# A minibinder against the Erysipelotrichaceae DUF3168 domain-containing protein

The binder covered a patch of strands and loops beside the end of a helix on its target, the DUF3168 domain-containing protein from Erysipelotrichaceae. This surface combined hydrophobic side chains with polar groups and exposed backbone. All structures were computer models, and the effects on binding were predicted from them, not measured.

Target sequence: MTAEKIVYDHLVKSMSVPVSFERFSKDPERFIIIERVGGSITGHIEKASFAIQSYAESMFEACELNGLVREAMTDLIQSDLVSSVDLDSDYNWTDEETKKFRYQGIYDLVLFI

Starting binder, 81 residues: SLLKYIEKNQRLFRAFLNIVVKDFDEKIEEYGEEAEERLTREVAEDVKRLMPHMPPFVHEQLKKIIREEFRKKGYELPSLN

Co-folded model of the target and the binder:
Amino acid sequence: MTAEKIVYDHLVKSMSVPVSFERFSKDPERFIIIERVGGSITGHIEKASFAIQSYAESMFEACELNGLVREAMTDLIQSDLVSSVDLDSDYNWTDEETKKFRYQGIYDLVLFI
Amino acid sequence: SLLKYIEKNQRLFRAFLNIVVKDFDEKIEEYGEEAEERLTREVAEDVKRLMPHMPPFVHEQLKKIIREEFRKKGYELPSLN
Repeated sequence: MTAEKIVYDHLVKSMSVPVSFERFSKDPERFIIIERVGGSITGHIEKASFAIQSYAESMFEACELNGLVREAMTDLIQSDLVSSVDLDSDYNWTDEETKKFRYQGIYDLVLFI
Repeated sequence: SLLKYIEKNQRLFRAFLNIVVKDFDEKIEEYGEEAEERLTREVAEDVKRLMPHMPPFVHEQLKKIIREEFRKKGYELPSLN
């Protein structure tokens, strides 16, 4: 099982909006994109960094969605394989290409694989 | 609460141990008993990597549990310190 799958499965179960690693062919009004942005593996310990992007029709809605993502990501600590989950930073980052507002959270995970 | 913290770390440790034991068993079967010395060394290194992720006050107990698990299998681990 990979860190990507653990995060994806958890967010799909926890969030009420579409979740994907890739942009949708037709964007929903609100959605989440997961991006693996770094990490390493030594032995059976993986360190994984993810950018979790919350897209919405307004900055307020994107901020609200990001708050729900933060709650869901914090809850990952309940997994038997997740040793830690740390929010490094989150911030607004409007996607000018799609005209949707978005918030991005950077999460650092330590997992046993 | 403190109880939930302890229970979480116990589950995490058990999951780690299951991973390490499964990996060891698969490798012993694949590479044979001649690899015993190398593979037990690799387990010891995995255990050393685990300890920073566990509360210090449980470290000695966890080391004892891990040694007993491998001793039941007929293997003696090198130093876990």

The binder's first helix ran from the target's Ile77 to Ser83 stretch across to target Phe112, Ile113 and His44. Its second helix met target Thr42 and Phe112. Each variant carried one replacement in the binder and was compared with the current lead, initially the starting design.

## 1. Lys8 to Asn

Lys8, in the binder's first helix, lay against target Ile77 and hydrogen-bonded to the backbone of Ile77, Ser79 and Val82. The predicted consequence of replacing it with Asn was a large loss in complex formation.

The variant could not be placed reliably on the target. Asn can donate hydrogen bonds, but it is uncharged and was probably too short to reach the backbone carbonyls.

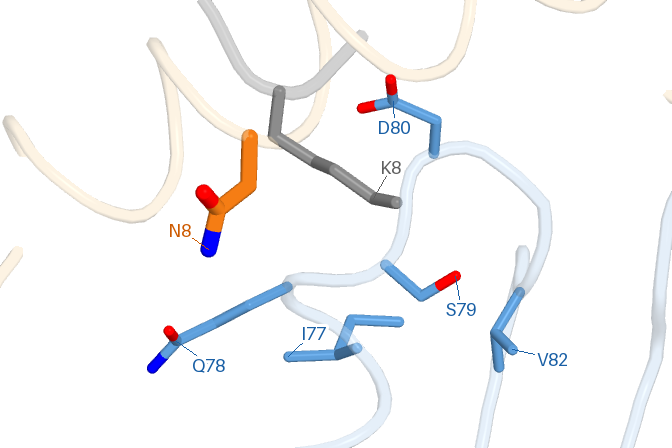
Binder Lys8 to Asn, with the old side chain in gray, the new one in orange, and target Ile77, Ser79, Val82 and their neighbors in blue. The close-ups each come from a single predicted structure, whose polar contacts are dashed; the text follows the consensus of the predictions, so the two can differ.

## 2. His53 to Thr

His53, in a binder loop, only grazed target Ile45, Ser83, Val110 and Phe112. Modelling suggested that Thr here greatly hindered recognition of the target.

No dependable bound arrangement emerged. Although its contacts were light, the flat His ring may have covered this mostly hydrophobic strand surface in a way that a short, branched side chain could not.

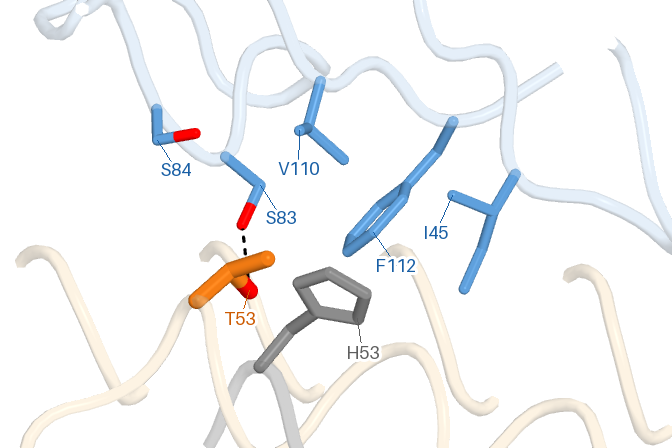
Binder His53 to Thr, shown with target Ile45, Ser83, Val110 and Phe112.

## 3. Lys8 to Ile

This variant put a hydrophobic side chain where binder Lys8 bonded to the target backbone at Ile77, Ser79 and Val82. In this binder, Ile was predicted to reduce binding, and Lys stayed.

The position of the variant on the target was uncertain. Ile has no side-chain hydrogen-bond donor, so hydrocarbon near target Ile77 was apparently no substitute for the Lys amino group.

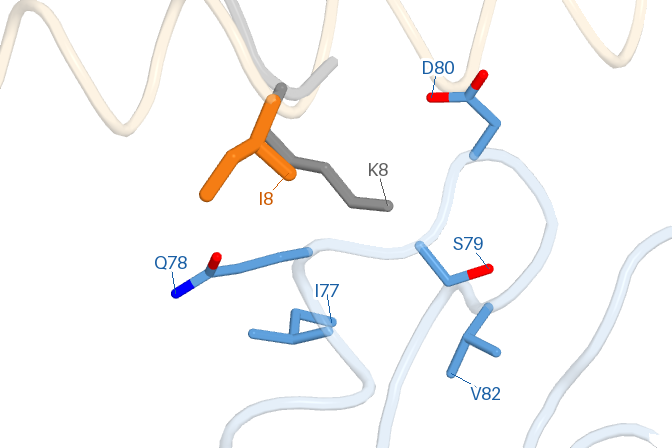
Binder Lys8 to Ile beside target Ile77, Ser79 and Val82.

## 4. Arg11 to Asn

Arg11, about a turn further along the binder's first helix, rested on target Asp80 and formed a salt bridge with it. Relative to the current lead, Asn sharply weakened the predicted association.

Modelling did not settle on a complex. The shorter, neutral amide cannot form a salt bridge, which probably cost the binder its hold on the acidic loop residue.

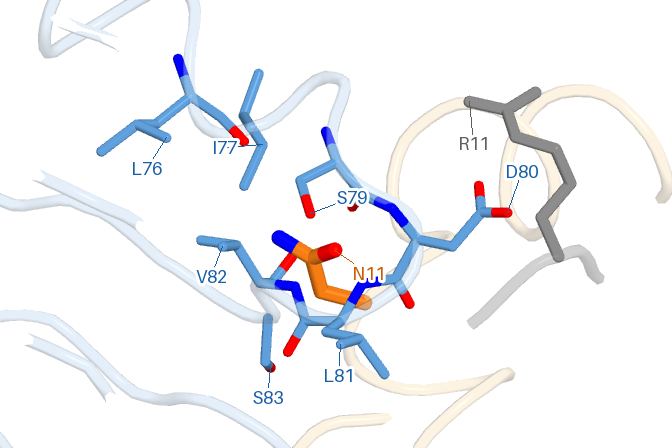
Binder Arg11 to Asn, overlaid on the current lead's pose, with target Asp80 and surrounding residues.

## 5. Asp46 to Ser

Asp46, in the binder's second helix, made only glancing contact with target Gly43 and His44. Computed binding fell steeply after its replacement with Ser.

The variant had no trustworthy placement, and the faint original contacts did not explain so large a loss. An electrostatic attraction between the carboxylate and target His44 was one possibility.

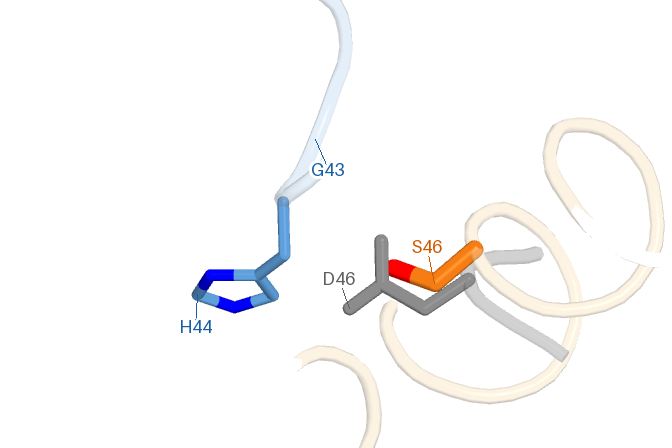
Binder Asp46 to Ser, overlaid on the current lead's pose, with target Gly43 and His44.

## 6. Leu12 to Thr

Leu12, in the binder's first helix, sat against target Leu81, Ser83 and Phe112. The prediction placed the Thr variant above the current lead, and the replacement was carried forward.

Thr12 still touched target Ser83 and Phe112, gave up Leu81, and added a hydrogen bond to the backbone of Asp80. A small residue with both a hydroxyl and a methyl group seemed to suit this boundary between exposed backbone and an aromatic ring.

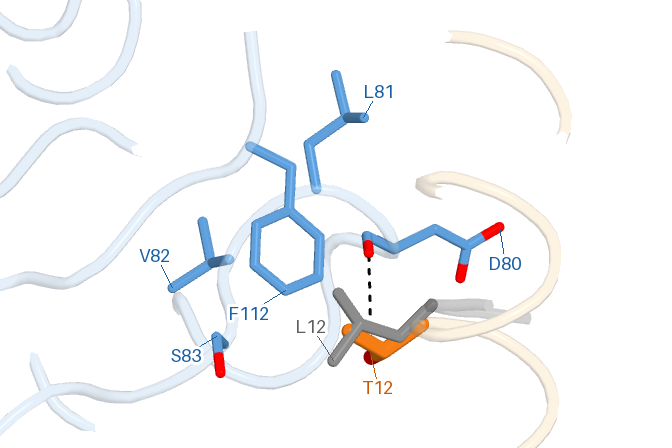
Binder Leu12 to Thr among target Asp80, Leu81, Ser83 and Phe112.

## 7. Arg49 to Leu

Arg49, in the binder's second helix, leaned on target Thr42. Exchanging it for Leu brought a large predicted loss in complex formation.

Leu49 also met Thr42, so the contacts alone did not account for the result. The length or charge of Arg may have mattered, perhaps through pairing with binder Asp46 a turn away.

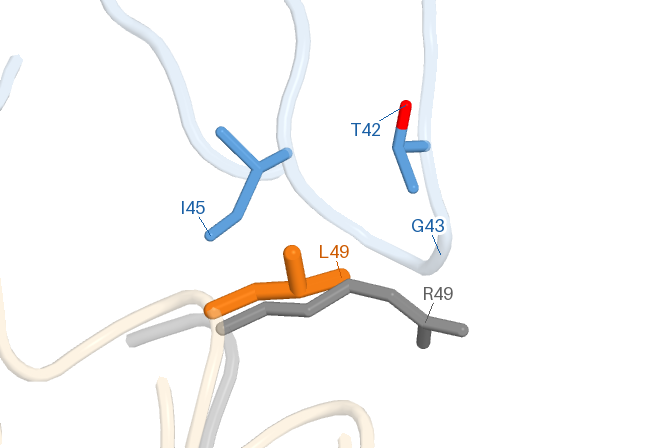
Binder Arg49 to Leu with target Thr42, Gly43 and Ile45.

## 8. Arg11 to Lys

Binder Arg11, the salt-bridge partner of target Asp80, was exchanged for another positive residue. The model suggested that Lys hindered recognition of the target.

Lys11 only brushed Asp80, and binder Thr12 lost its hydrogen bond to that residue's backbone. Charge alone appeared insufficient: the longer reach and broad guanidinium group of Arg probably held the helix in register with the target loop.

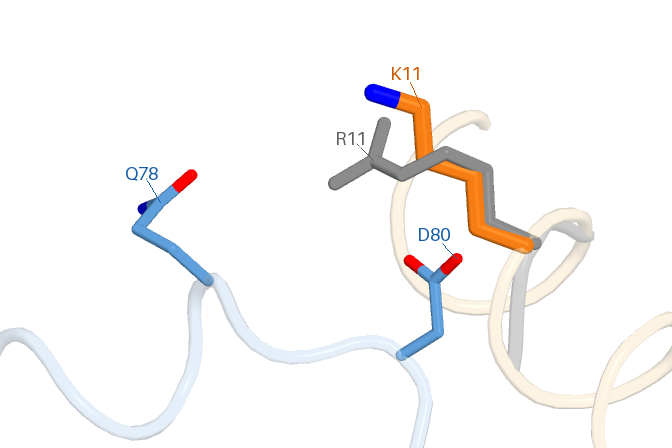
Binder Arg11 to Lys with target Gln78 and Asp80.

## 9. Tyr5 to Glu

Tyr5, early in the binder's first helix, had no lasting contact with the target. In this binder, Glu was predicted to reduce binding severely.

Glu5 made no stable contact either, but the hydrogen bond from binder Thr12 to the target's Asp80 backbone disappeared. The effect was presumably indirect. Tyr may have supported the binder's fold, or extra negative charge may have been unfavorable on a helix facing Asp80.

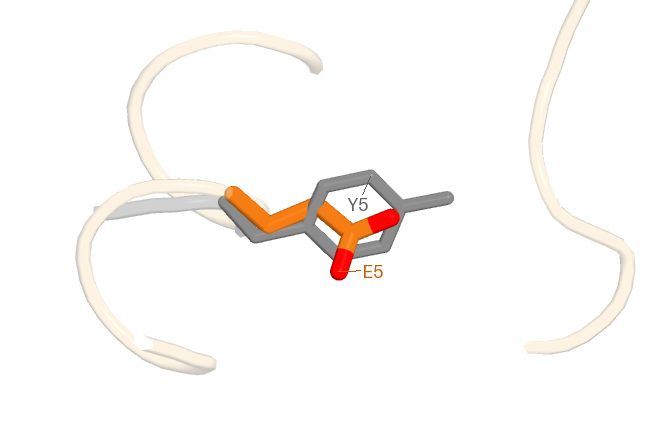
Binder Tyr5 to Glu, with no target residue near enough to be drawn.

## 10. Thr12 to Trp

Binder Thr12 hydrogen-bonded to the backbone of target Asp80 and touched Ser83 and Phe112. Compared with the current lead, the Trp variant had a much weaker modelled association.

No reliable binding geometry was found. The replacement removed the hydroxyl, and the bulky indole probably did not fit between the helix and the target loop.

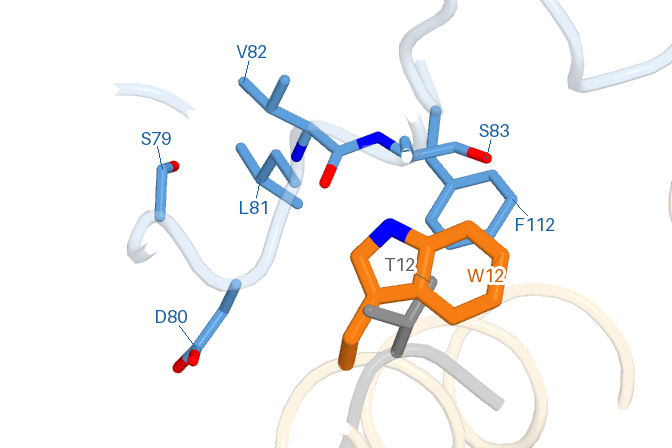
Binder Thr12 to Trp among target Asp80, Leu81, Ser83 and Phe112.

## 11. Glu30 to Lys

This replacement reversed the charge of Glu30, which lay far along the binder's first helix without consistently touching the target. Predicted binding was essentially unchanged, and the current lead kept Glu.

Lys30 likewise stayed off the interface, which probably explained why either charge was tolerated.

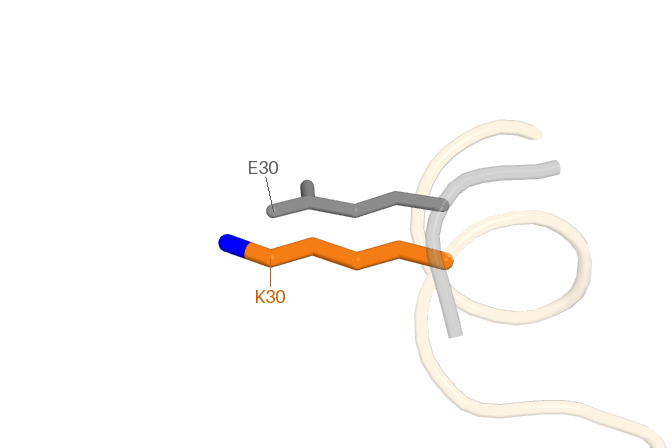
Binder Glu30 to Lys, too far from the target for any of its residues to appear.

## 12. Phe13 to Ala

Phe13, in the binder's first helix, made no persistent contact with the target. The computed ranking put the Ala variant above the current lead, which it replaced.

Ala13 did not engage the target itself, but other binder residues gained contacts. Thr12 now nestled against target Asp80, while His53 met Ile45 and formed a backbone hydrogen bond with Ser83. Removing the large ring may have let the binder's helix and loop settle closer to the target.

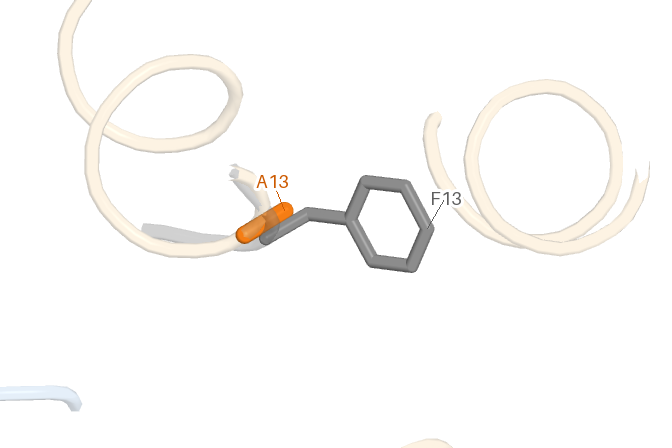
Binder Phe13 to Ala, with no target residue within drawing distance.

## 13. Lys8 to Ala

Binder Lys8, still touching target Ile77 and bonded to the backbone of Ile77, Ser79 and Val82, was cut back to a methyl group. The expected result for complex formation was a heavy loss.

The variant could not be positioned with confidence. As with Asn and Ile, the likely cause was the absence of a long side chain delivering a charged donor to the carbonyls at the end of the target helix.

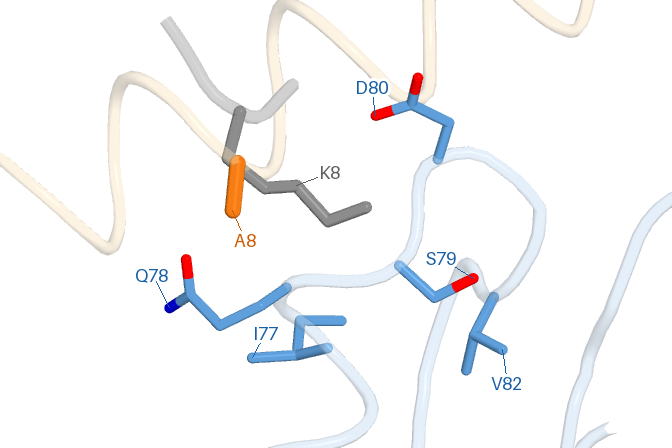
Binder Lys8 to Ala beside target Ile77, Ser79 and Val82.

## 14. Thr12 to Ile

In the current lead, Thr12 lay against target Asp80 and Phe112 and hydrogen-bonded to the Asp80 backbone. Modelling indicated that Ile strongly hindered recognition.

Its bound arrangement remained unresolved. Ile is branched like Thr but larger and without a hydroxyl. Together with Leu and Trp, it suggested that this position favored a small hydrogen-bonding residue, although the variants did not separate size from polarity.

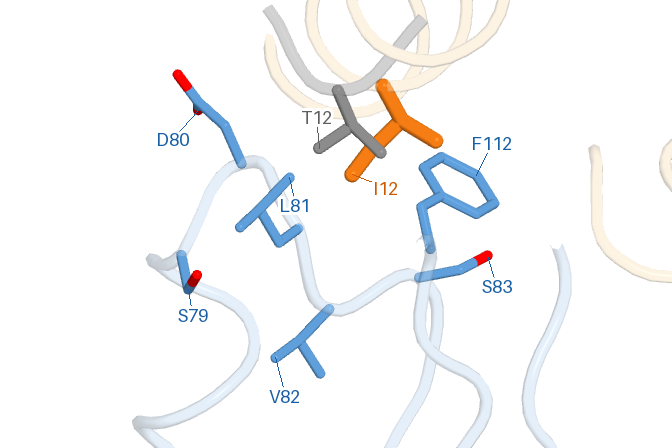
Binder Thr12 to Ile among target Asp80, Leu81, Ser83 and Phe112.

## 15. Arg11 to Pro

Pro took the place of binder Arg11, which paired with target Asp80 from within the first helix. This replacement greatly reduced predicted binding.

No convincing complex was obtained. Besides removing the salt bridge, Pro lacks a backbone amide hydrogen and may have distorted the helix carrying binder Lys8 and Thr12.

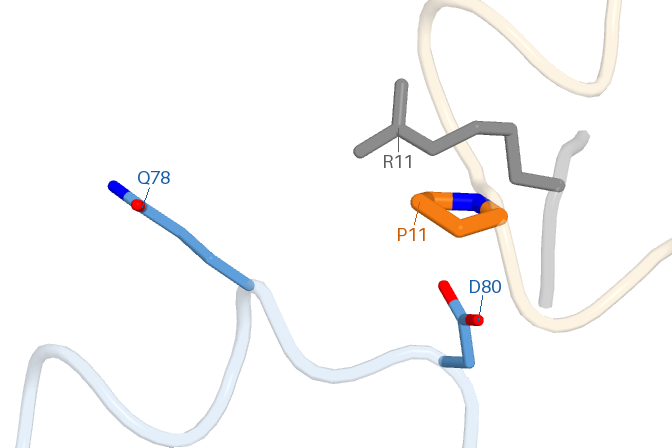
Binder Arg11 to Pro with target Gln78 and Asp80.

## 16. Leu50 to Ala

Leu50, in the binder's second helix, pressed against target Phe112. Relative to the current lead, Ala strengthened the predicted association and was kept.

Ala50 still reached Phe112, and binder Lys8 gained contact with target Gln78. A methyl group apparently gave the ring enough cover, while the reduced bulk may have allowed the binder to seat more closely.

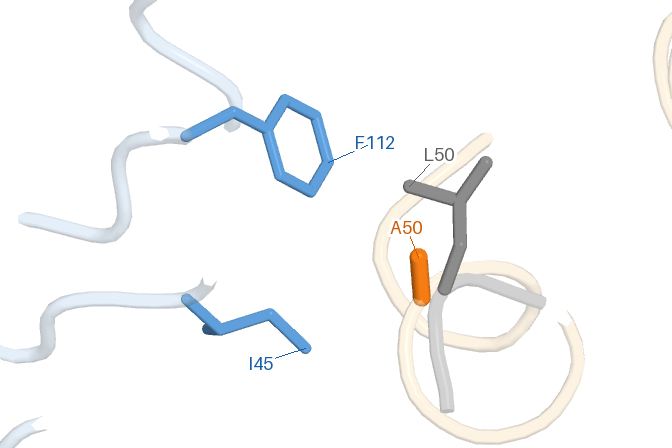
Binder Leu50 to Ala with target Ile45 and Phe112.

## 17. Arg11 to Leu

Binder Arg11, salt-bridged to target Asp80, was replaced with the nonpolar, helix-favoring Leu. Computed binding was far lower afterward, so Arg remained.

The model gave no secure placement. Because Leu suits helices, the loss pointed to the missing guanidinium interaction with Asp80, an explanation that also fitted Asn, Lys and Pro.

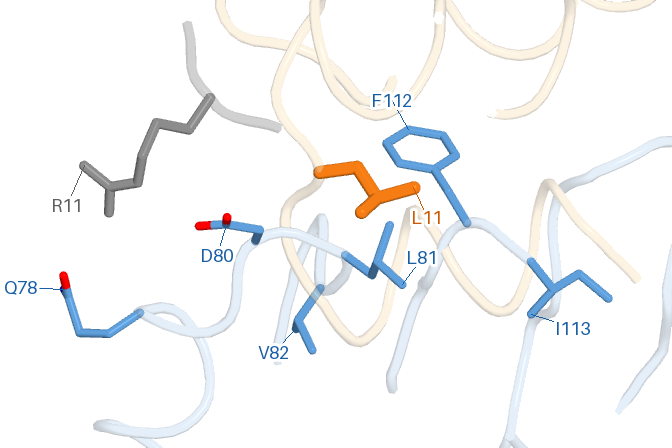
Binder Arg11 to Leu, overlaid on the current lead's pose, with target Gln78, Asp80, Leu81 and nearby residues.

## The best design

The best design combined Leu12 to Thr, Phe13 to Ala and Leu50 to Ala. It ranked far above the start in predicted binding, and its interface was modelled with confidence.

Final sequence: SLLKYIEKNQRTARAFLNIVVKDFDEKIEEYGEEAEERLTREVAEDVKRAMPHMPPFVHEQLKKIIREEFRKKGYELPSLN

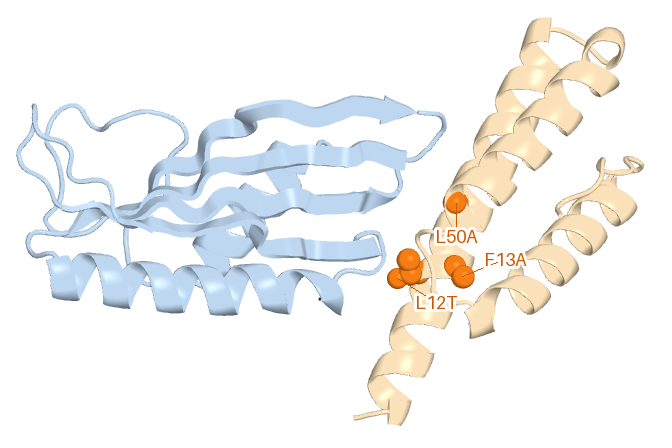
The whole final complex, with the target in pale blue, the binder in pale orange, and the replaced side chains Thr12, Ala13 and Ala50 as orange spheres.

## What the target wants from a binder

Along the target's Ile77 to Val82 stretch, the predictions favored specific polar partners on the binder. These were Lys8 for the backbone of Ile77 and Val82, Arg11 for the Asp80 carboxylate, and the small, hydroxyl-bearing Thr12 for the Asp80 backbone.

Around target Phe112 they favored a close, largely nonpolar enclosure, supplied in the best design by binder Thr12, Phe16, Ile19, Ala50, His53 and Met54. Binder Asp23 and Asp46 met target His44, and binder Arg49 lay across Thr42 and Ile45. Phe16, Ile19, Asp23 and Met54 were never varied, so their roles rested on modelled contacts alone.

The predictions argued against shorter or nonpolar residues at binder positions 8 and 11, including Lys at 11, and against larger hydrophobic ones at 12. They also disfavored Glu5, Ser46, Leu49 and Thr53, even though the original residues there had shown limited or no target contact. At positions 13 and 50, they favored Ala over the bulkier Phe and Leu.